# Shaping a minibinder for a CsbD-like protein

A tyrosine stands out among the largely polar and charged residues of this binding site, offering a broad aromatic ring. It belongs to the target, a CsbD-like domain-containing protein from Ferrovibrio.

Target sequence: MPSWDRIEGNWKQFTGKVQERWGELTNDDLDIIAGRREQLVGKIQERYGIVTDQAERQVAAWMNDLVDADSRARPKPSKH

Starting minibinder, 88 residues: SELEREEDRVERQIDRLERRIARVQKKIRAARRKEKEAIAAGDAEAAERFKRLKKAYWLEKLRLDDAAFPLKLLLQRIERLIEEEEAA

Predicted starting complex, target first:
Amino acid sequence: MPSWDRIEGNWKQFTGKVQERWGELTNDDLDIIAGRREQLVGKIQERYGIVTDQAERQVAAWMNDLVDADSRARPKPSKH
Amino acid sequence: SELEREEDRVERQIDRLERRIARVQKKIRAARRKEKEAIAAGDAEAAERFKRLKKAYWLEKLRLDDAAFPLKLLLQRIERLIEEEEAA
């Protein structure tokens, strides 16, 4: 599972995915975020006009989707 | 097994939501493109119309994301339980 330390350390690799998920984030926003979770949540709140809990759920869902993408490199155990 | 049947049911629910999310996301991108085109054309009324449409689709996506996320967590739990059965 990727951690926020890994995202912060490899932020340039993730900016395209972030903008794909949240198209209202600008390149300047991405520079300010710099891979920090709190900053990403704050910019989503600002650009989309939603409350903190909704923005945190959006970020948590994105993190979960990244875990699923990493899991595609490992075959799942047979279940059938 | 009952866990594998539940896994299939949850996966189908997630797939349906993900397909709806994908369609809505295409609509968001199209509305954003139309908004930018209207701004470039100096058509402030059209730009505002597409901005509101983009917002409405994004709120629909928010609701779909909120519906899908608990199911994805449930699926992960079911998959762990199946792995535990196979390791026993």

All structures and binding effects described here are predicted by computation, and none has been measured. Each design applies changes to the parent, the best binder so far.

## Design 1

What happens with W58M and Q76H?

Result: Predicted affinity is much lower. On the parent's second helix, W58 rests against target Y48 and I50, while Q76 hydrogen-bonds to target N64. The variant has no reliable bound arrangement, and the effects of the two changes cannot be separated.

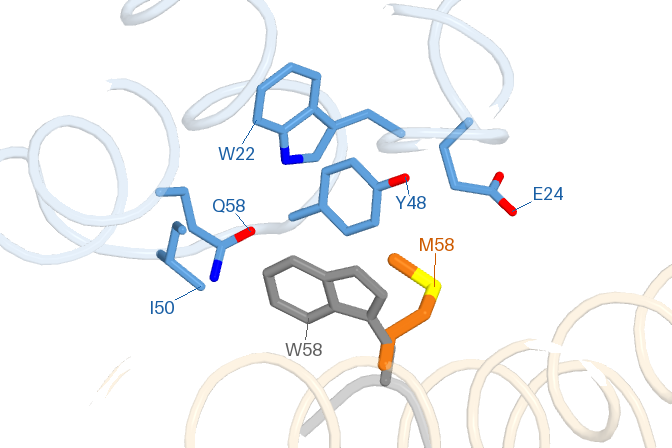
W58M overlaid on the parent's pose near target W22, E24, Y48, I50 and Q58, with the old side chain gray, the new one orange and target residues blue. These views use one predicted model apiece and draw its polar contacts as dashes; only those that persist from model to model count as bonds in the text.

## Design 2

How do Q76Y and E83M fare?

Result: The pair gives far lower predicted affinity. A bulky ring replaces the amide that bonds to target N64, while binder E83, farther along the second helix, has no lasting contact to lose. The variant's placement is uncertain, so neither change can be singled out.

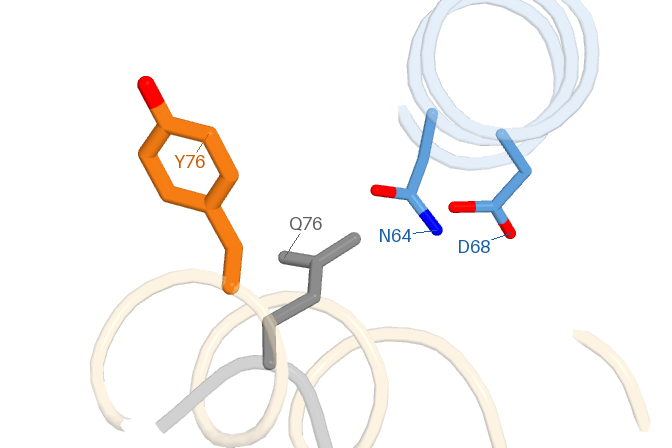
Q76Y beside target N64 and D68.

## Design 3

What do K72R and E83R do?

Result: Predicted affinity is sharply lower. Binder K72 forms a salt bridge with target D65, whereas binder E83 has no steady partner. Arginine keeps the charge at 72 and reverses it at 83, but without a dependable model of the complex the cause stays open.

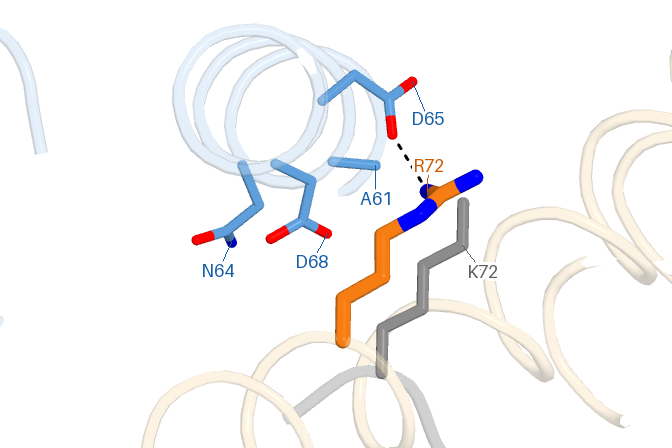
K72R near target A61, N64, D65 and D68.

## Design 4

What follows from D8G and K61G?

Result: This design has much lower predicted affinity. Binder D8, on the first helix, makes no steady contact, and binder K61, on the second, lies near the like-charged target R21. No convincing complex emerges. Glycine tends to destabilize helices, which may outweigh any relief from repulsion.

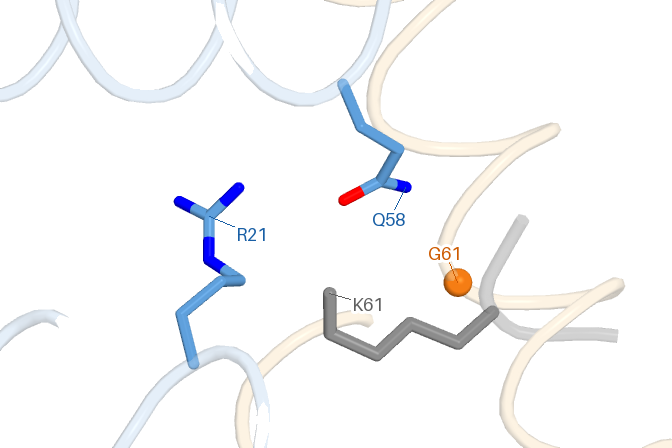
K61G with target R21 and Q58.

## Design 5

What is the effect of Q76R alone?

Result: Predicted affinity is lower. The arginine keeps the hydrogen bond to target N64, adds one to that residue's backbone and forms a salt bridge with target D68. These apparently favorable contacts do not explain the decline.

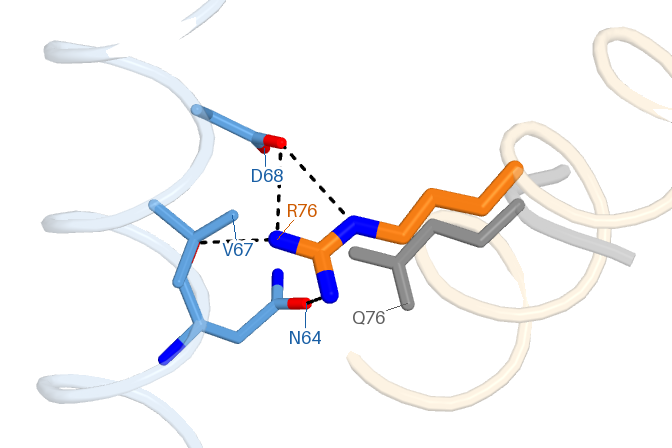
Q76R beside target N64, V67 and D68.

## Design 6

How does the binder respond to K54R and Q76N?

Result: Its predicted affinity is far lower. In the parent, K54 on the second helix lies against target E24 in a salt bridge, and Q76 bonds to target N64. Both changes preserve chemical character but alter reach, which may matter, although the variant cannot be placed well enough to tell.

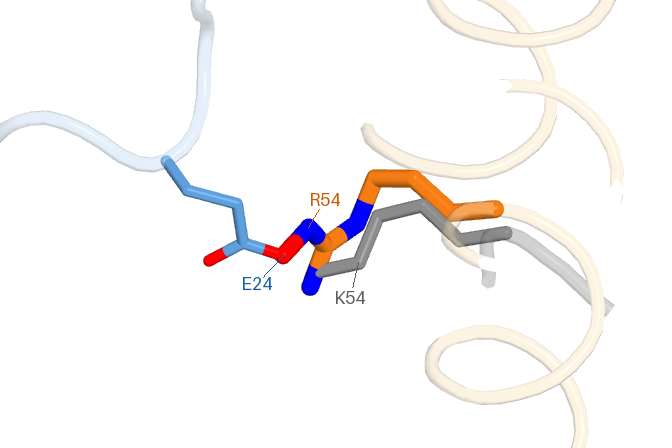
K54R next to target E24.

## Design 7

What about W58I by itself?

Result: Much lower affinity is predicted. The binder loses the ring that lies against target Y48 and I50, and its position becomes uncertain. A hydrophobic side chain is apparently not sufficient here, a reading that also fits the methionine in design 1.

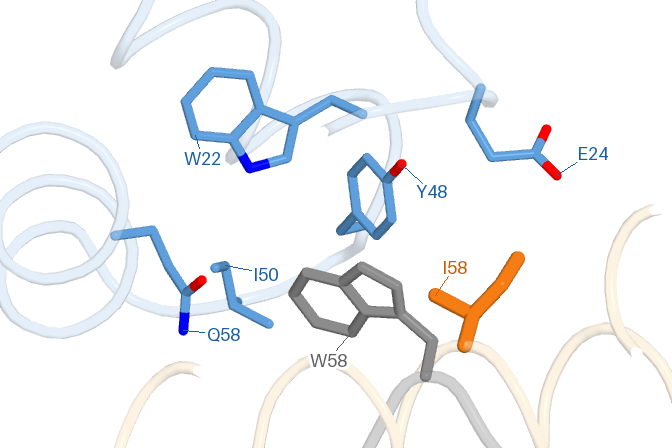
W58I among target W22, E24, Y48, I50 and Q58.

## Design 8

What happens with K55R and W58R?

Result: Predicted affinity is higher, and this design becomes the parent. On the second helix, K55 only grazes target Y48, but R55 lies against target E24, forms a salt bridge with it and hydrogen-bonds to the backbone of target R47. Binder R58 trades the tryptophan's contacts with target Y48 and I50 for the target loop, bonding to the G23 backbone and pairing with E24.

The binder also shifts. Its L59 and L62 settle against target Y48, and its L62 backbone bonds to target Q58. Lost are the links from binder K54, D65 and D66 to target E24, Q58 and R57, respectively. Hydrogen-bond donors plausibly suit the acidic loop, but neither change can take sole credit.

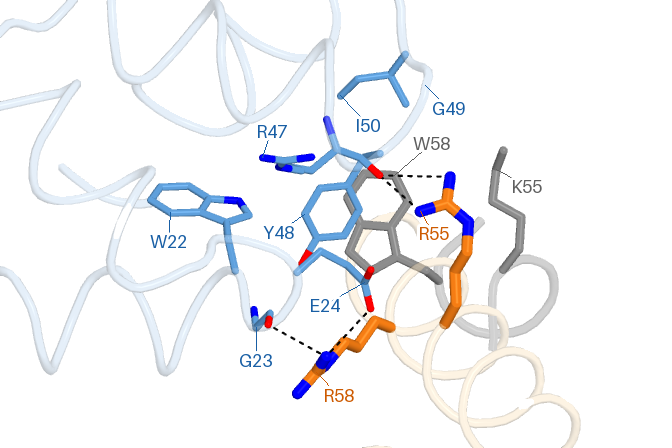
W58R and K55R with target W22, G23, E24, R47, Y48, G49 and I50.

## Design 9

How do E4Y and L62Q affect the new parent?

Result: They leave predicted affinity much lower. Binder E4, on the first helix, now has no stable contact, while binder L62 nestles against target Y48, Q54 and Q58. A polar amide may spoil that fit, but the changes come together and yield no trustworthy pose.

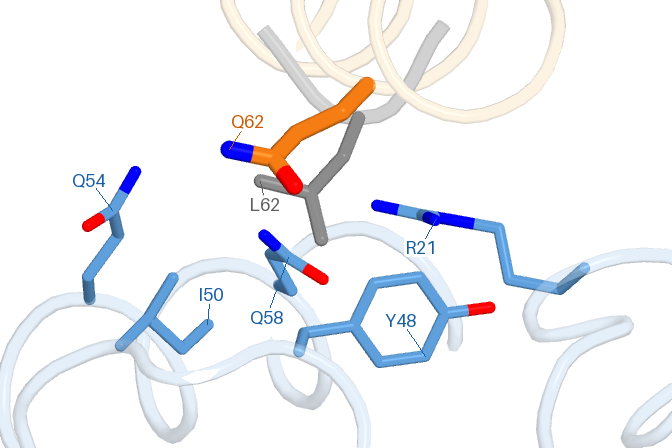
L62Q near target R21, Y48, I50, Q54 and Q58.

## Design 10

What does L59Y do?

Result: Predicted affinity is far lower. Binder L59 sits against the ring of target Y48. A larger, stiffer tyrosine may not fit there, though the variant's binding geometry is too uncertain to show a clash.

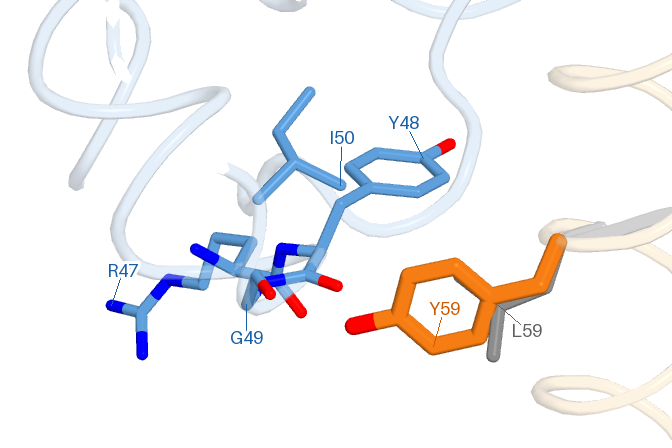
L59Y overlaid on the parent's pose near target R47, Y48, G49 and I50.

## Design 11

What comes of R55K with Q76K?

Result: The combination has lower predicted affinity. Lysine at binder position 55 still touches target E24 but loses both the salt bridge and the bond to the target R47 backbone. Lysine at binder position 76 keeps the bond to target N64 and gains a salt bridge with target D68. The losses at 55 are a plausible cause, but design 5 suggests that a positive charge at 76 could also contribute.

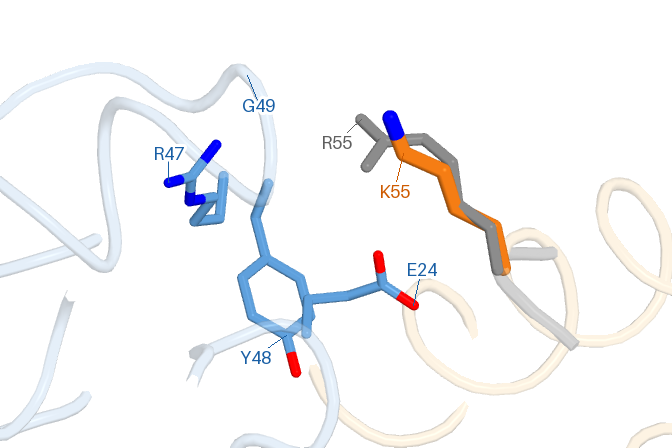
R55K beside target E24, R47, Y48 and G49.

## Design 12

How does E11I fare?

Result: Affinity is predicted to be much lower. On the parent's first helix, E11 forms salt bridges with target K76 and K79. Isoleucine cannot pair with these lysines, which may be why the variant finds no clear placement.

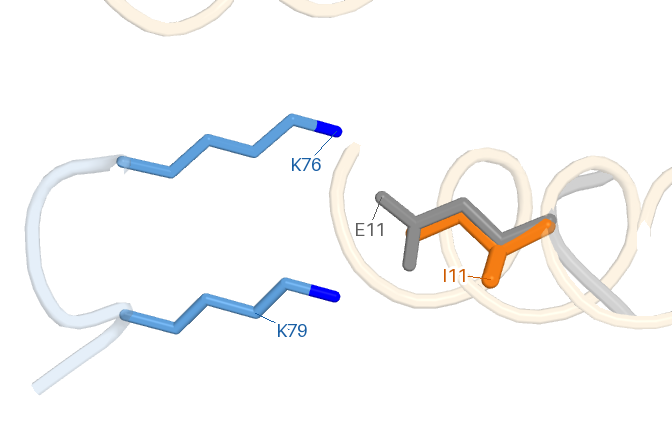
E11I overlaid on the parent's pose near target K76 and K79.

## Design 13

What is the effect of E7H and K72S?

Result: Predicted affinity is substantially lower. Binder E7, on the first helix, has no persistent contact, while binder K72 pairs with target D65. Short, neutral serine cannot make that salt bridge, but the complex is unresolved and the change at 7 may share responsibility.

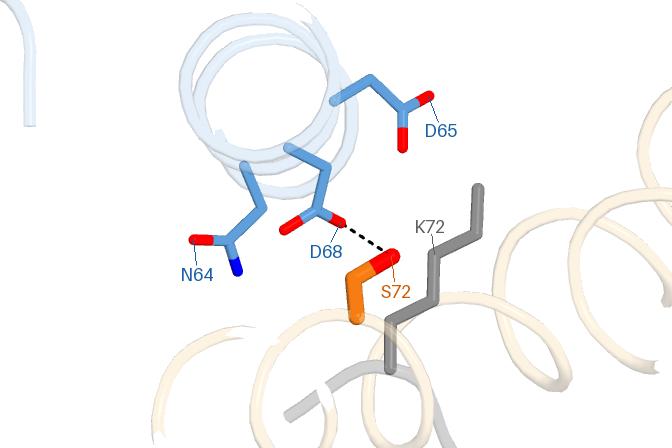
K72S with target N64, D65 and D68.

## Design 14

What about L59N and F69L?

Result: Together they give far lower predicted affinity. The parent's L59 touches target Y48, and its F69, also on the second helix, covers target A60, A61 and N64. One side chain turns polar and the other shrinks, so either patch may suffer. No reliable pose shows which.

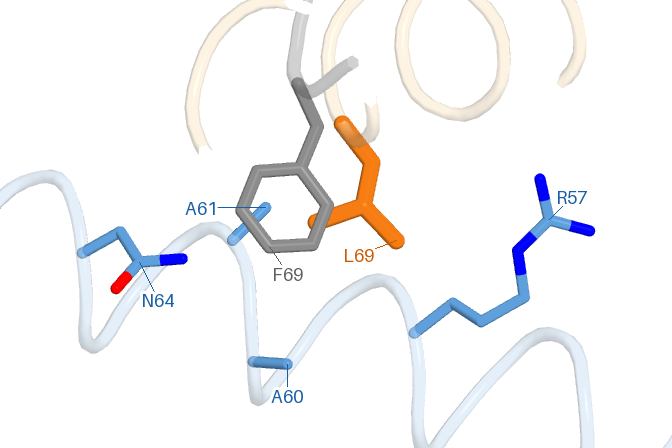
F69L near target R57, A60, A61 and N64.

## Design 15

What does R58N do?

Result: Predicted affinity is higher, and the change is carried forward with R55. Asparagine keeps the bond to the target G23 backbone and the close fit against target G23 and E24. It replaces the E24 salt bridge with a hydrogen bond and also touches target Y48. Elsewhere, binder R29 gains a salt bridge with target E20, and binder K61 bonds to the backbones of target E20 and R21. A compact polar residue may let the surrounding surfaces meet more closely.

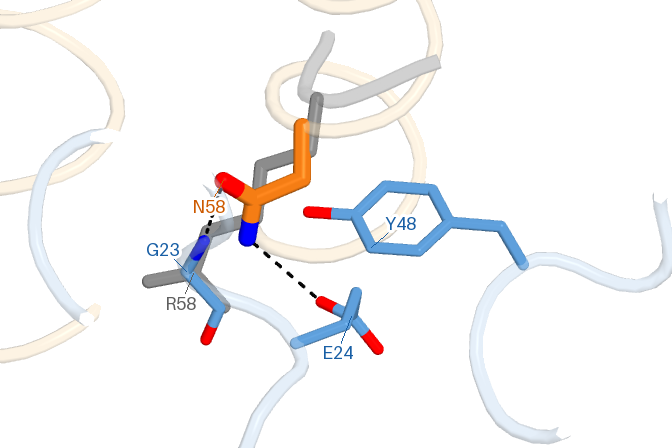
R58N beside target G23, E24 and Y48.

## Design 16

How does the binder respond to F69N?

Result: Its predicted affinity is lower. Where phenylalanine spans target A60, A61 and N64, asparagine reaches only A61, and binder Q76 loses its bond to target N64. The small target alanines probably leave a shallow surface that suits a broad, nonpolar ring.

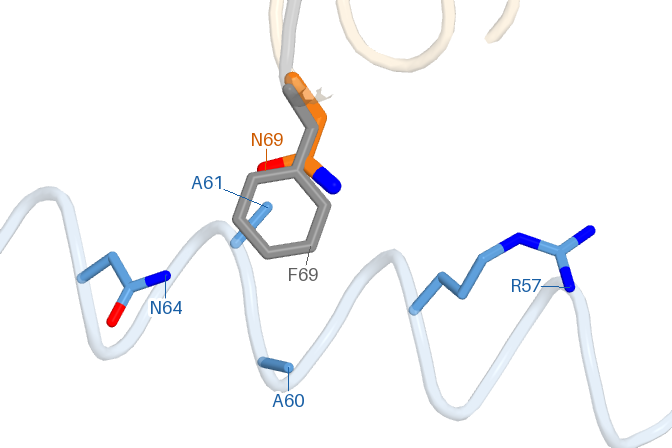
F69N near target R57, A60, A61 and N64.

## What does this target want from a binder?

The best overall is design 15, which differs from the start by K55R and W58N. Its predicted affinity is much higher than the starting binder's, and its interface is modelled with confidence.

Final sequence: SELEREEDRVERQIDRLERRIARVQKKIRAARRKEKEAIAAGDAEAAERFKRLKRAYNLEKLRLDDAAFPLKLLLQRIERLIEEEEAA

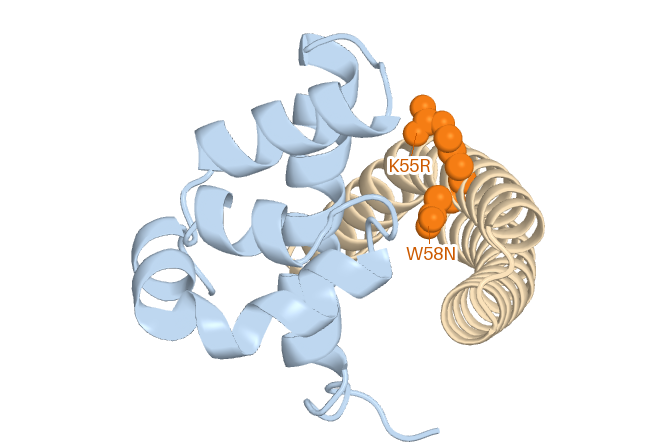
The final complex, with the target pale blue, the binder pale orange and the side chains changed from the start as orange spheres.

The predictions favor an interface carried mainly by the binder's second helix. Facing target G23 and E24, they favor hydrogen-bond donors: arginine at 55 and compact asparagine at 58. Leucines at binder positions 59 and 62 suit target Y48, and phenylalanine at 69 suits target A60 and A61. Farther along, binder K72 pairs with target D65 and binder Q76 offers a neutral amide to target N64. In support, binder R29 and K61 engage the target around E20 and R21. Glutamate at binder position 11 also seems worth keeping, although its salt bridges are not among the final contacts.

The predictions disfavor isoleucine at binder positions 11 and 58, tyrosine at 59, asparagine at 69 and arginine at 76. Glycines within the helices and replacements at 62 and 72 also look risky, though they appear only in paired changes. An added salt bridge does not by itself ensure higher predicted affinity.